Designing a minibinder against a Triticinae pentatricopeptide repeat-containing protein

The target is a pentatricopeptide repeat-containing protein from Triticinae.

Target sequence: MDGLCKKGRANEALKQWDVMEGHGLEPTDFTFSILLNCLCHASRIAYAIHLLEWSASSKCHAGAVAYNTVMSRLCEMGRWKRVLKLLTDMIKRGVTPNTRAFNIVIRALCSGGKLSIARGVVRNPGVSANVVTYNTLIHYWFHYCRDLHEVWRLISDMAAEKIAPDEVTCTTIVHGLCRDGKYDTATRNY

Starting binder sequence: MTREERKRRIERILRRLGRRARRSGSPDLIELVQFLVNLYKAIKDEDDEALEDFSEILDGFLD

Every structure and every effect on binding described here comes from computation, not from measurement.

Step 1. The starting binder is the first template, the design to beat, and it receives I43M+I57V. Binder I43, on helix 2, rests against target I117, while I57, on helix 3, meets target K81, L84 and K85. The result is a predicted gain, and this variant becomes the template. M43 keeps I117 and reaches target W80, which binder D53 now touches too; V57 lets go of K81. A flexible methionine and a smaller valine may let the helices settle better, though their effects cannot be separated.

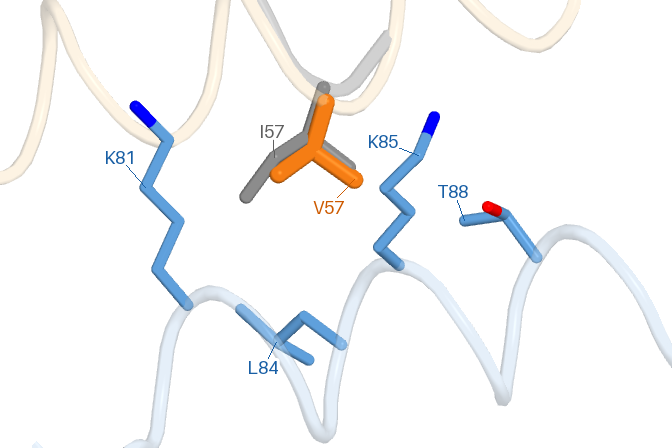
I57V beside target K81, L84, K85 and T88, with the old side chain gray, the new one orange and target residues blue. These views use one predicted model apiece and draw its polar contacts as dashes; some don't hold up in repeat predictions, and the text doesn't count them.

Step 2. Next comes L32V+L36K. Binder L32 sits among target L87, I91, P97 and F102, and L36 just grazes I91. The pair is predicted to impair binding severely and is dropped. No reliable placement of the binder emerges, so there are no new contacts to read. Valine may underfill this hydrophobic patch, while lysine brings a charge to its edge.

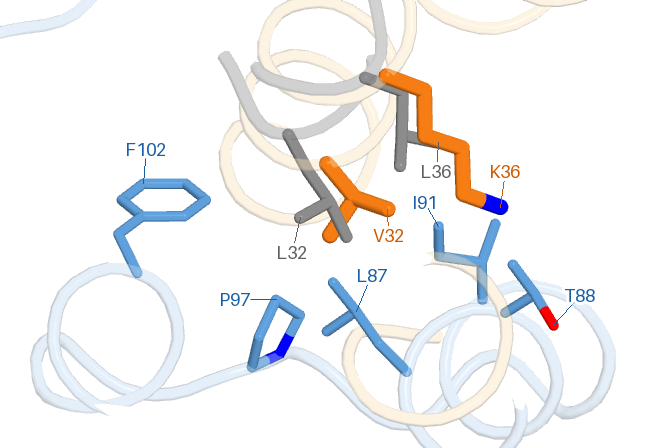
L32V+L36K overlaid on the template's pose, near target L87, I91, P97 and F102.

Step 3. E31A+D63N removes two acidic side chains: E31 lies against target F102, and the terminal D63 brushes target K92. A large predicted gain makes this the new template. A31 only skims F102, and N63 forms a backbone hydrogen bond with K92. Binder D28 gains a hydrogen bond to target T96, and L32 trades F102 for T88. Taking a carboxylate away from an aromatic, nonpolar surface plausibly helps, but neither replacement is tested alone.

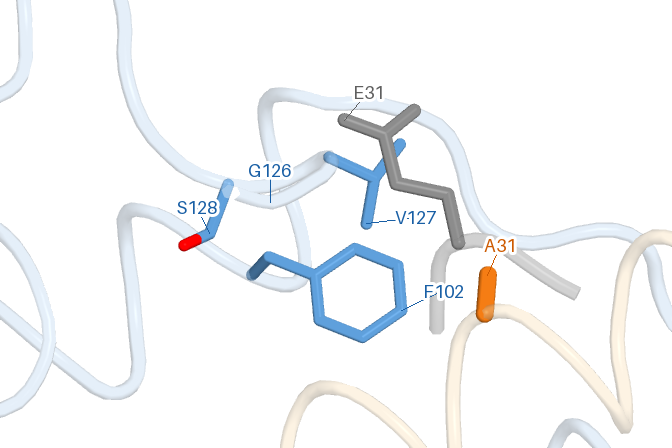
E31A with target F102, G126, V127 and S128.

Step 4. L39F+V57I enlarges two hydrophobic residues, L39 between target L84 and V121, and V57 against L84. The change is predicted to destabilize the complex greatly, so the template stays. F39 additionally reaches target W80, L109 and I117, and I57 adds T88, yet binder L36, E56 and F61 each lose a contact. The extra bulk probably pushes other parts of the interface out of place. More contacts at one residue need not mean a better fit.

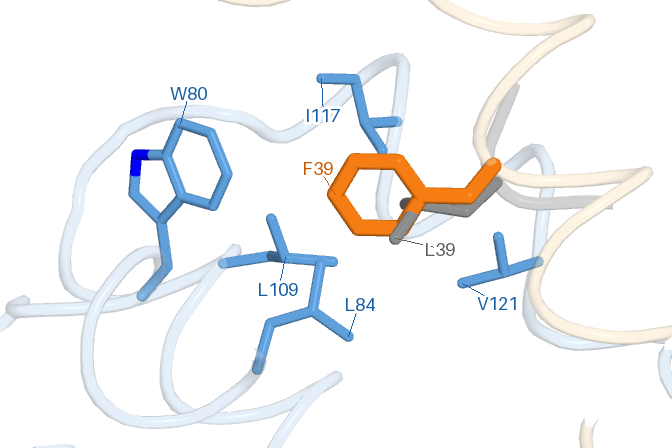
L39F among target W80, L84, L109, I117 and V121.

Step 5. This step combines L32I+E49K+D53G+F61Y. L32 touches target L87, T88 and I91, and F61 touches T88 and K92. E49 and D53 form salt bridges with target K114 and K81 respectively, and D53 also meets W80. The predicted loss is large, and the variant, whose binding mode is uncertain, is set aside. Reversing one acid's charge and removing the other undoes the pairing with those lysines, and glycine may loosen helix 3. The milder replacements at 32 and 61 cannot be judged in this company.

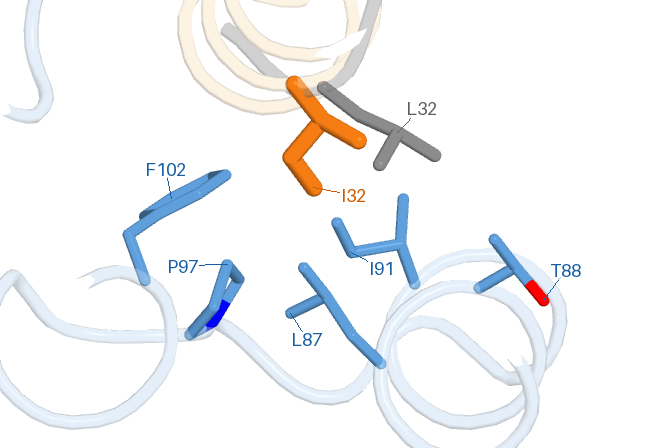
L32I overlaid on the template's pose, near target L87, T88, I91, P97 and F102.

Step 6. In L32F+N38A, the leucine against target L87, T88 and I91 becomes aromatic, and the asparagine against target N124 shrinks. Predicted binding is essentially unchanged, and the template is retained. F32 adds target F102 and A38 adds V121, but N63 loses its bond to K92 and D28 leaves target P97. The new and lost contacts may roughly cancel.

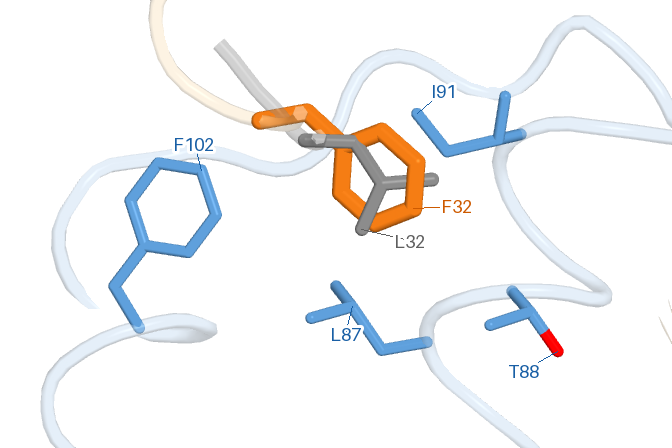
L32F with target L87, T88, I91 and F102.

Step 7. F35D+L39K+F54A+F61R alters four hydrophobic residues. F35 nestles among target L87, F102, V105, I106 and V121; L39 meets L84 and V121; F54 meets L84; and F61 lies on T88 and K92. The combination is predicted to impair binding drastically, gives no trustworthy arrangement, and is discarded. Burying charges at 35 and 39 would cost them their surrounding water, and losing the rings at 54 and 61 probably compounds the damage.

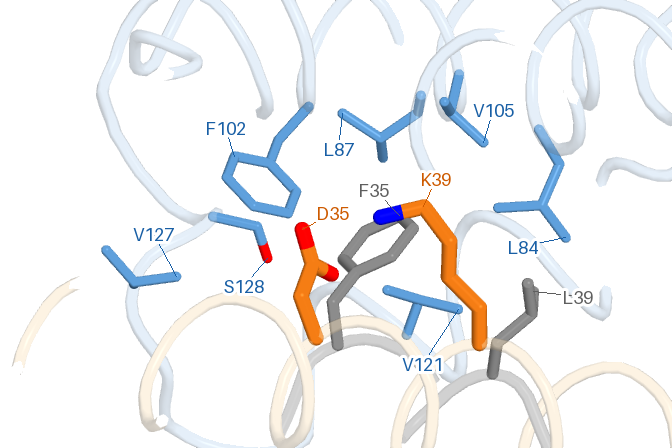
F35D+L39K overlaid on the template's pose, near target L84, L87, F102, V105 and V121.

Step 8. The replacements here are L32H+F35Y+E56K+F61V. L32 and F35 share the hydrophobic surface around target L87, E56 pairs with target K81, and F61 covers T88 and K92. A large predicted loss follows, with the binder's position unresolved, and nothing is kept. Histidine and tyrosine may put polar atoms where they lack partners, K56 would face a like charge, and valine offers less surface than phenylalanine.

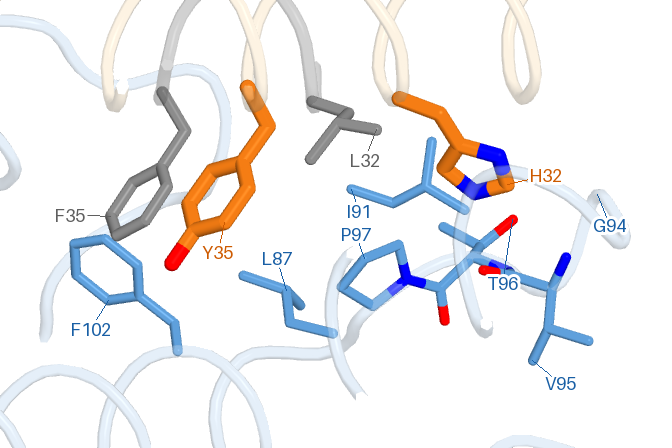
F35Y+L32H with target L87, I91, T96, P97 and F102.

Step 9. L32F+Q34R+N38A+F61Y adds two replacements to the pair from step 6. In the template, L32 meets target L87, T88 and I91, N38 meets N124, F61 meets T88 and K92, and Q34 has no lasting partner. The set is predicted to improve binding and becomes the template. F32 keeps the leucine's partners, R34 reaches target G126, A38 adds V121, and Y61 adds I91 while retaining the backbone hydrogen bond to K92. Since L32F+N38A alone was neutral, the gain likely comes from R34, Y61 or both, perhaps through extending the interface at its edges.

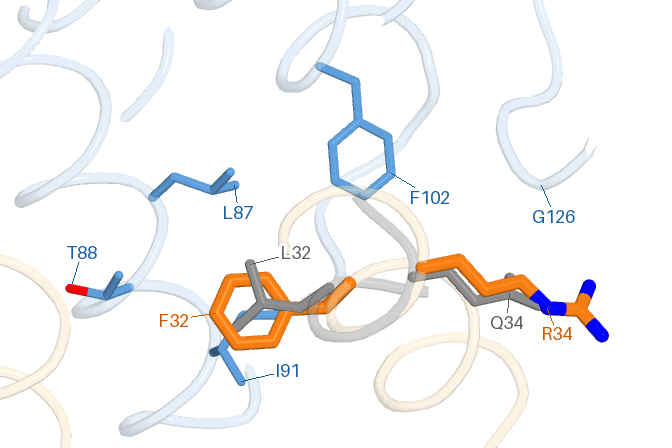
L32F+Q34R with target L87, T88, I91, F102 and G126.

Step 10. L39F+D47Y changes the leucine between target L84 and V121, along with a loop aspartate that touches target I117 and forms a salt bridge with K114. This is predicted to destabilize the complex severely; no dependable pose is found, and the template stands. Tyrosine cannot replace the charge pair. Together with step 4, the result also suggests that position 39 has too little room for a ring.

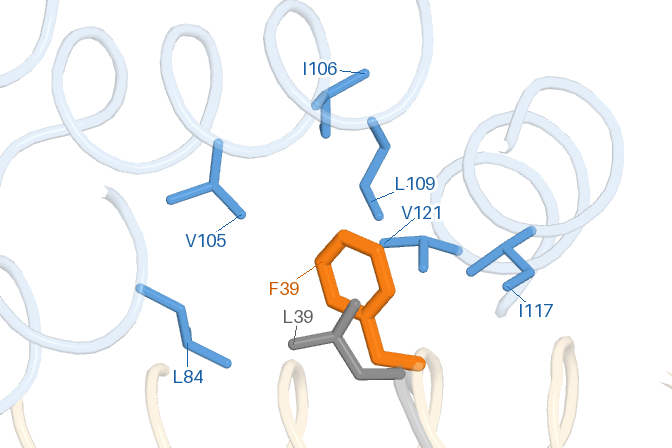
L39F overlaid on the template's pose, near target L84, L109, I117 and V121.

Step 11. With K41E+D47E, a lysine that brushes target N124 reverses charge, and the aspartate on target K114 and I117 grows by one carbon. The outcome is a predicted loss, so neither is adopted. E41 still brushes N124, but E47 holds no steady contact with the target. The salt bridge may depend on side-chain length as well as charge, although K41E could contribute to the loss.

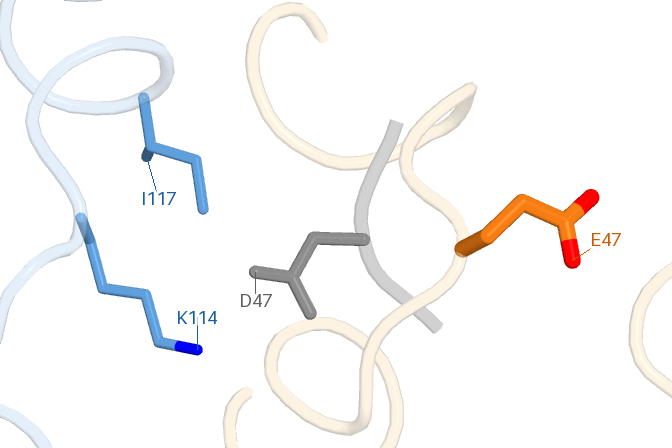
D47E beside target K114 and I117.

Step 12. M43I+A50V puts beta-branched residues in place of M43, on target I117, and A50, on target W80. The pair is predicted to impair binding and is not kept. Both positions retain their partners, but binder D47 and E49 lose their salt bridges to K114, and D47 leaves I117. These stiffer side chains may shift the neighboring loop, so the cost appears away from the replaced residues.

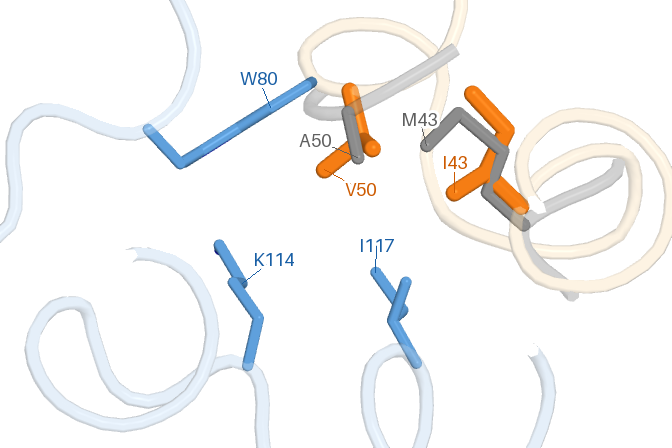
A50V+M43I with target W80, K114 and I117.

Step 13. L36N+E56R involves a leucine in slight contact with target L84 and a glutamate salt-bridged to target K81. The predicted loss is large, leaving the template in place. Neither new residue engages the target steadily, and the bridge from E49 to K114 also disappears. Arginine is probably repelled by K81. L36 may matter mostly for the binder's own packing, a role that asparagine would fill poorly.

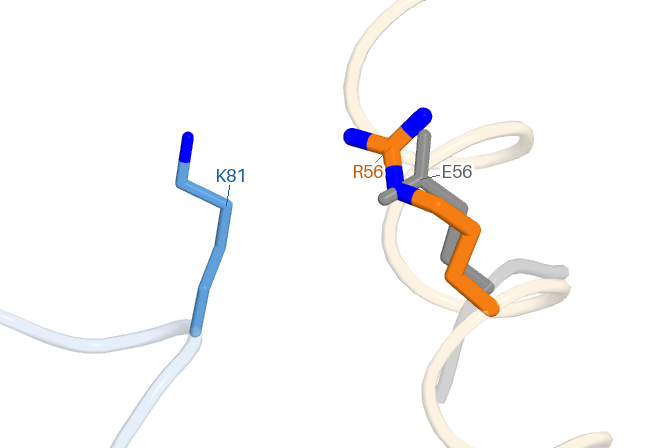
E56R beside target K81.

Step 14. R34K+A38K introduces lysines where R34 meets target G126 and A38 meets V121 and N124. These are predicted to destabilize the complex strongly and are dropped. With no credible placement to inspect, the cause is uncertain. Both alanine and asparagine have been accommodated at 38, so a long, charged side chain may be too much beside V121.

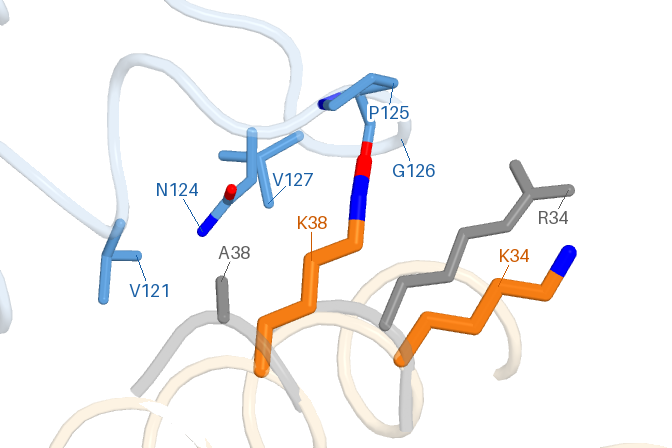
A38K+R34K with target V121, N124, P125, G126 and V127.

Step 15. M43V+V57F shrinks the residue on target I117 and enlarges the one on K81, L84 and K85. A large predicted loss leaves the template unchanged. V43 keeps I117 and F57 swaps K81 for T88, but binder F35 loses target L87 and I106, and F54 loses L84. The ring at 57 may act as a wedge that lifts the central hydrophobic residues from their partners.

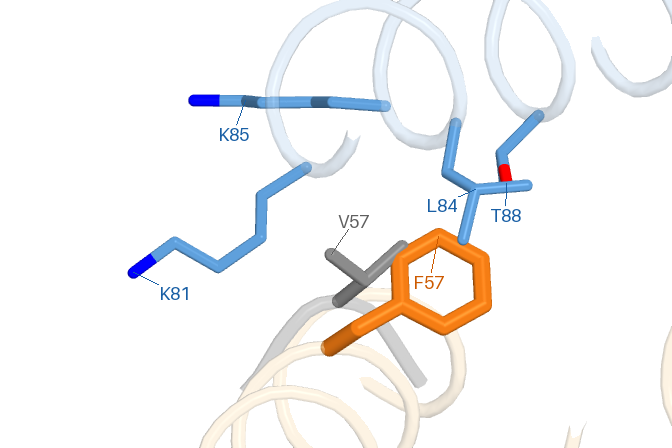
V57F with target K81, L84, K85 and T88.

Step 16. Now consider F32L+L36D+E56D+Y61D. F32 contacts target L87, T88 and I91; L36 grazes L84; E56 pairs with K81; and Y61 spans T88, I91 and K92. The variant is predicted to impair binding greatly and is not carried forward. D56 preserves the salt bridge, but D36 and D61 merely graze T88, L32 shifts from L87 to K92, and D28 loses target T96. Leucine served at 32 in earlier templates, so the likelier cause is placing charges at 36 and 61, near nonpolar surface.

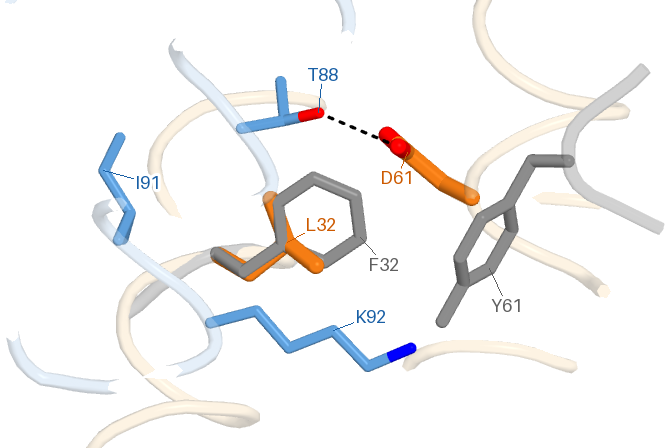
F32L+Y61D near target T88, I91 and K92, with the old binder overlaid on the new pose.

Step 17. F35I+A38N changes the ring held among target L87, F102, V105, I106 and V121, and the alanine on V121 and N124. The predicted loss is large, no well-defined complex emerges, and the template remains. Because earlier templates carried N38, suspicion falls mainly on I35. Isoleucine is hydrophobic, but probably lacks the size and flat shape to fill this pocket.

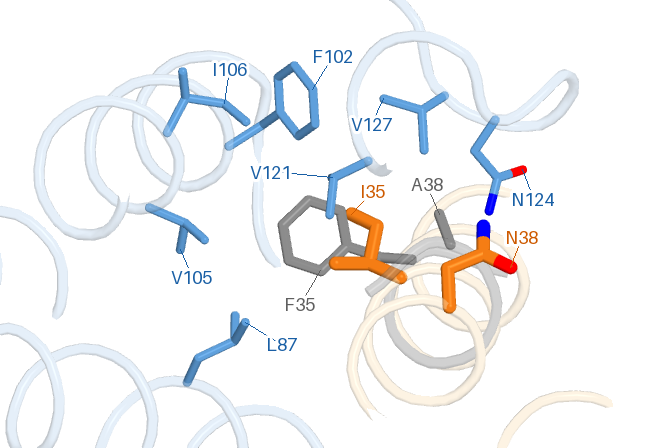
F35I+A38N with target L87, F102, V105, I106, V121 and N124.

Step 18. R34A+F35Y+A38V+D47T alters the contacts of R34 with target G126, F35 with its pocket, A38 with V121 and N124, and D47 with K114 and I117. It is predicted to destabilize the complex severely, with the pose left in doubt, and is discarded. Threonine gives up the salt bridge, and, as in step 8, the tyrosine hydroxyl may be unwelcome in a nonpolar pocket. Blame cannot be assigned to any single replacement.

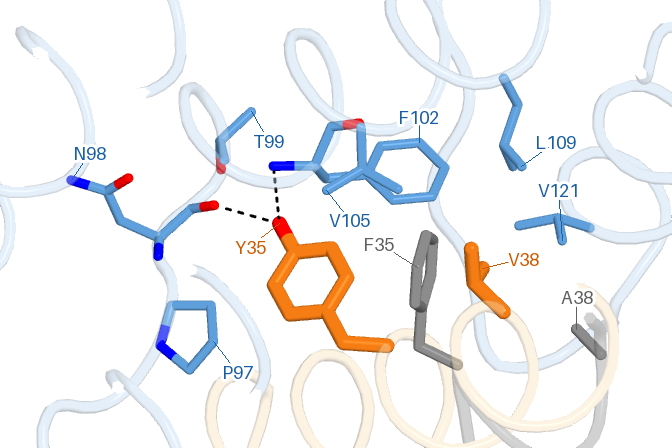
F35Y+A38V with target P97, F102, V105, L109 and V121.

The best design overall is the template from step 9, which carries E31A+L32F+Q34R+N38A+I43M+I57V+F61Y+D63N. It shows a large predicted gain over the start, and its interface is modelled with confidence.

Final binder sequence: MTREERKRRIERILRRLGRRARRSGSPDLIAFVRFLVALYKAMKDEDDEALEDFSEVLDGYLN

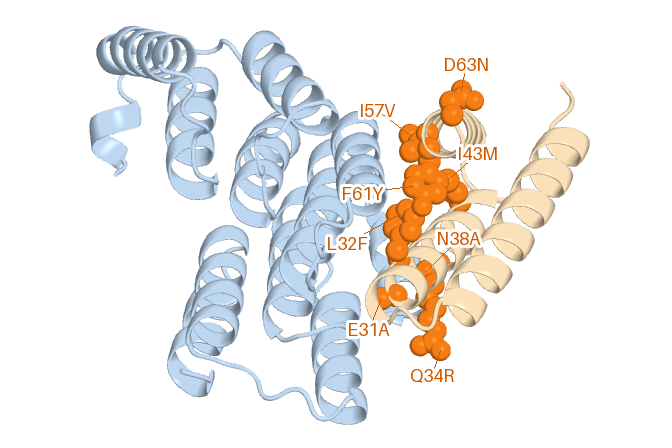
The whole final complex, with the target pale blue, the binder pale orange and side chains that differ from the start as orange spheres.

The predictions favor a closely fitted hydrophobic center on binder helix 2: phenylalanine at 35 in the pocket of target L87, F102, V105, I106 and V121, leucine at 39 against L84 and V121, and phenylalanine or leucine at 32 against L87, T88 and I91. Around it they favor alanine at 31 and 38, methionine at 43 on target I117, and the retained L36. On helix 3, the preferred set is a small A50 on target W80, F54 and a compact V57 on L84, and an aromatic residue at 61 over T88, I91 and K92.

At the rim, the predictions favor acids facing the target's lysines: D47 and E49 for K114, and D53 and E56 for K81. Binder D28 bonds to target T96 and R34 reaches G126. The changes to avoid are charged or polar groups in the hydrophobic center, substitutes for F35, rings at 39 or 57, lysine at 38, and the removal or reversal of those acids. Since replacements were always tried in groups, these preferences are inferences from combined effects.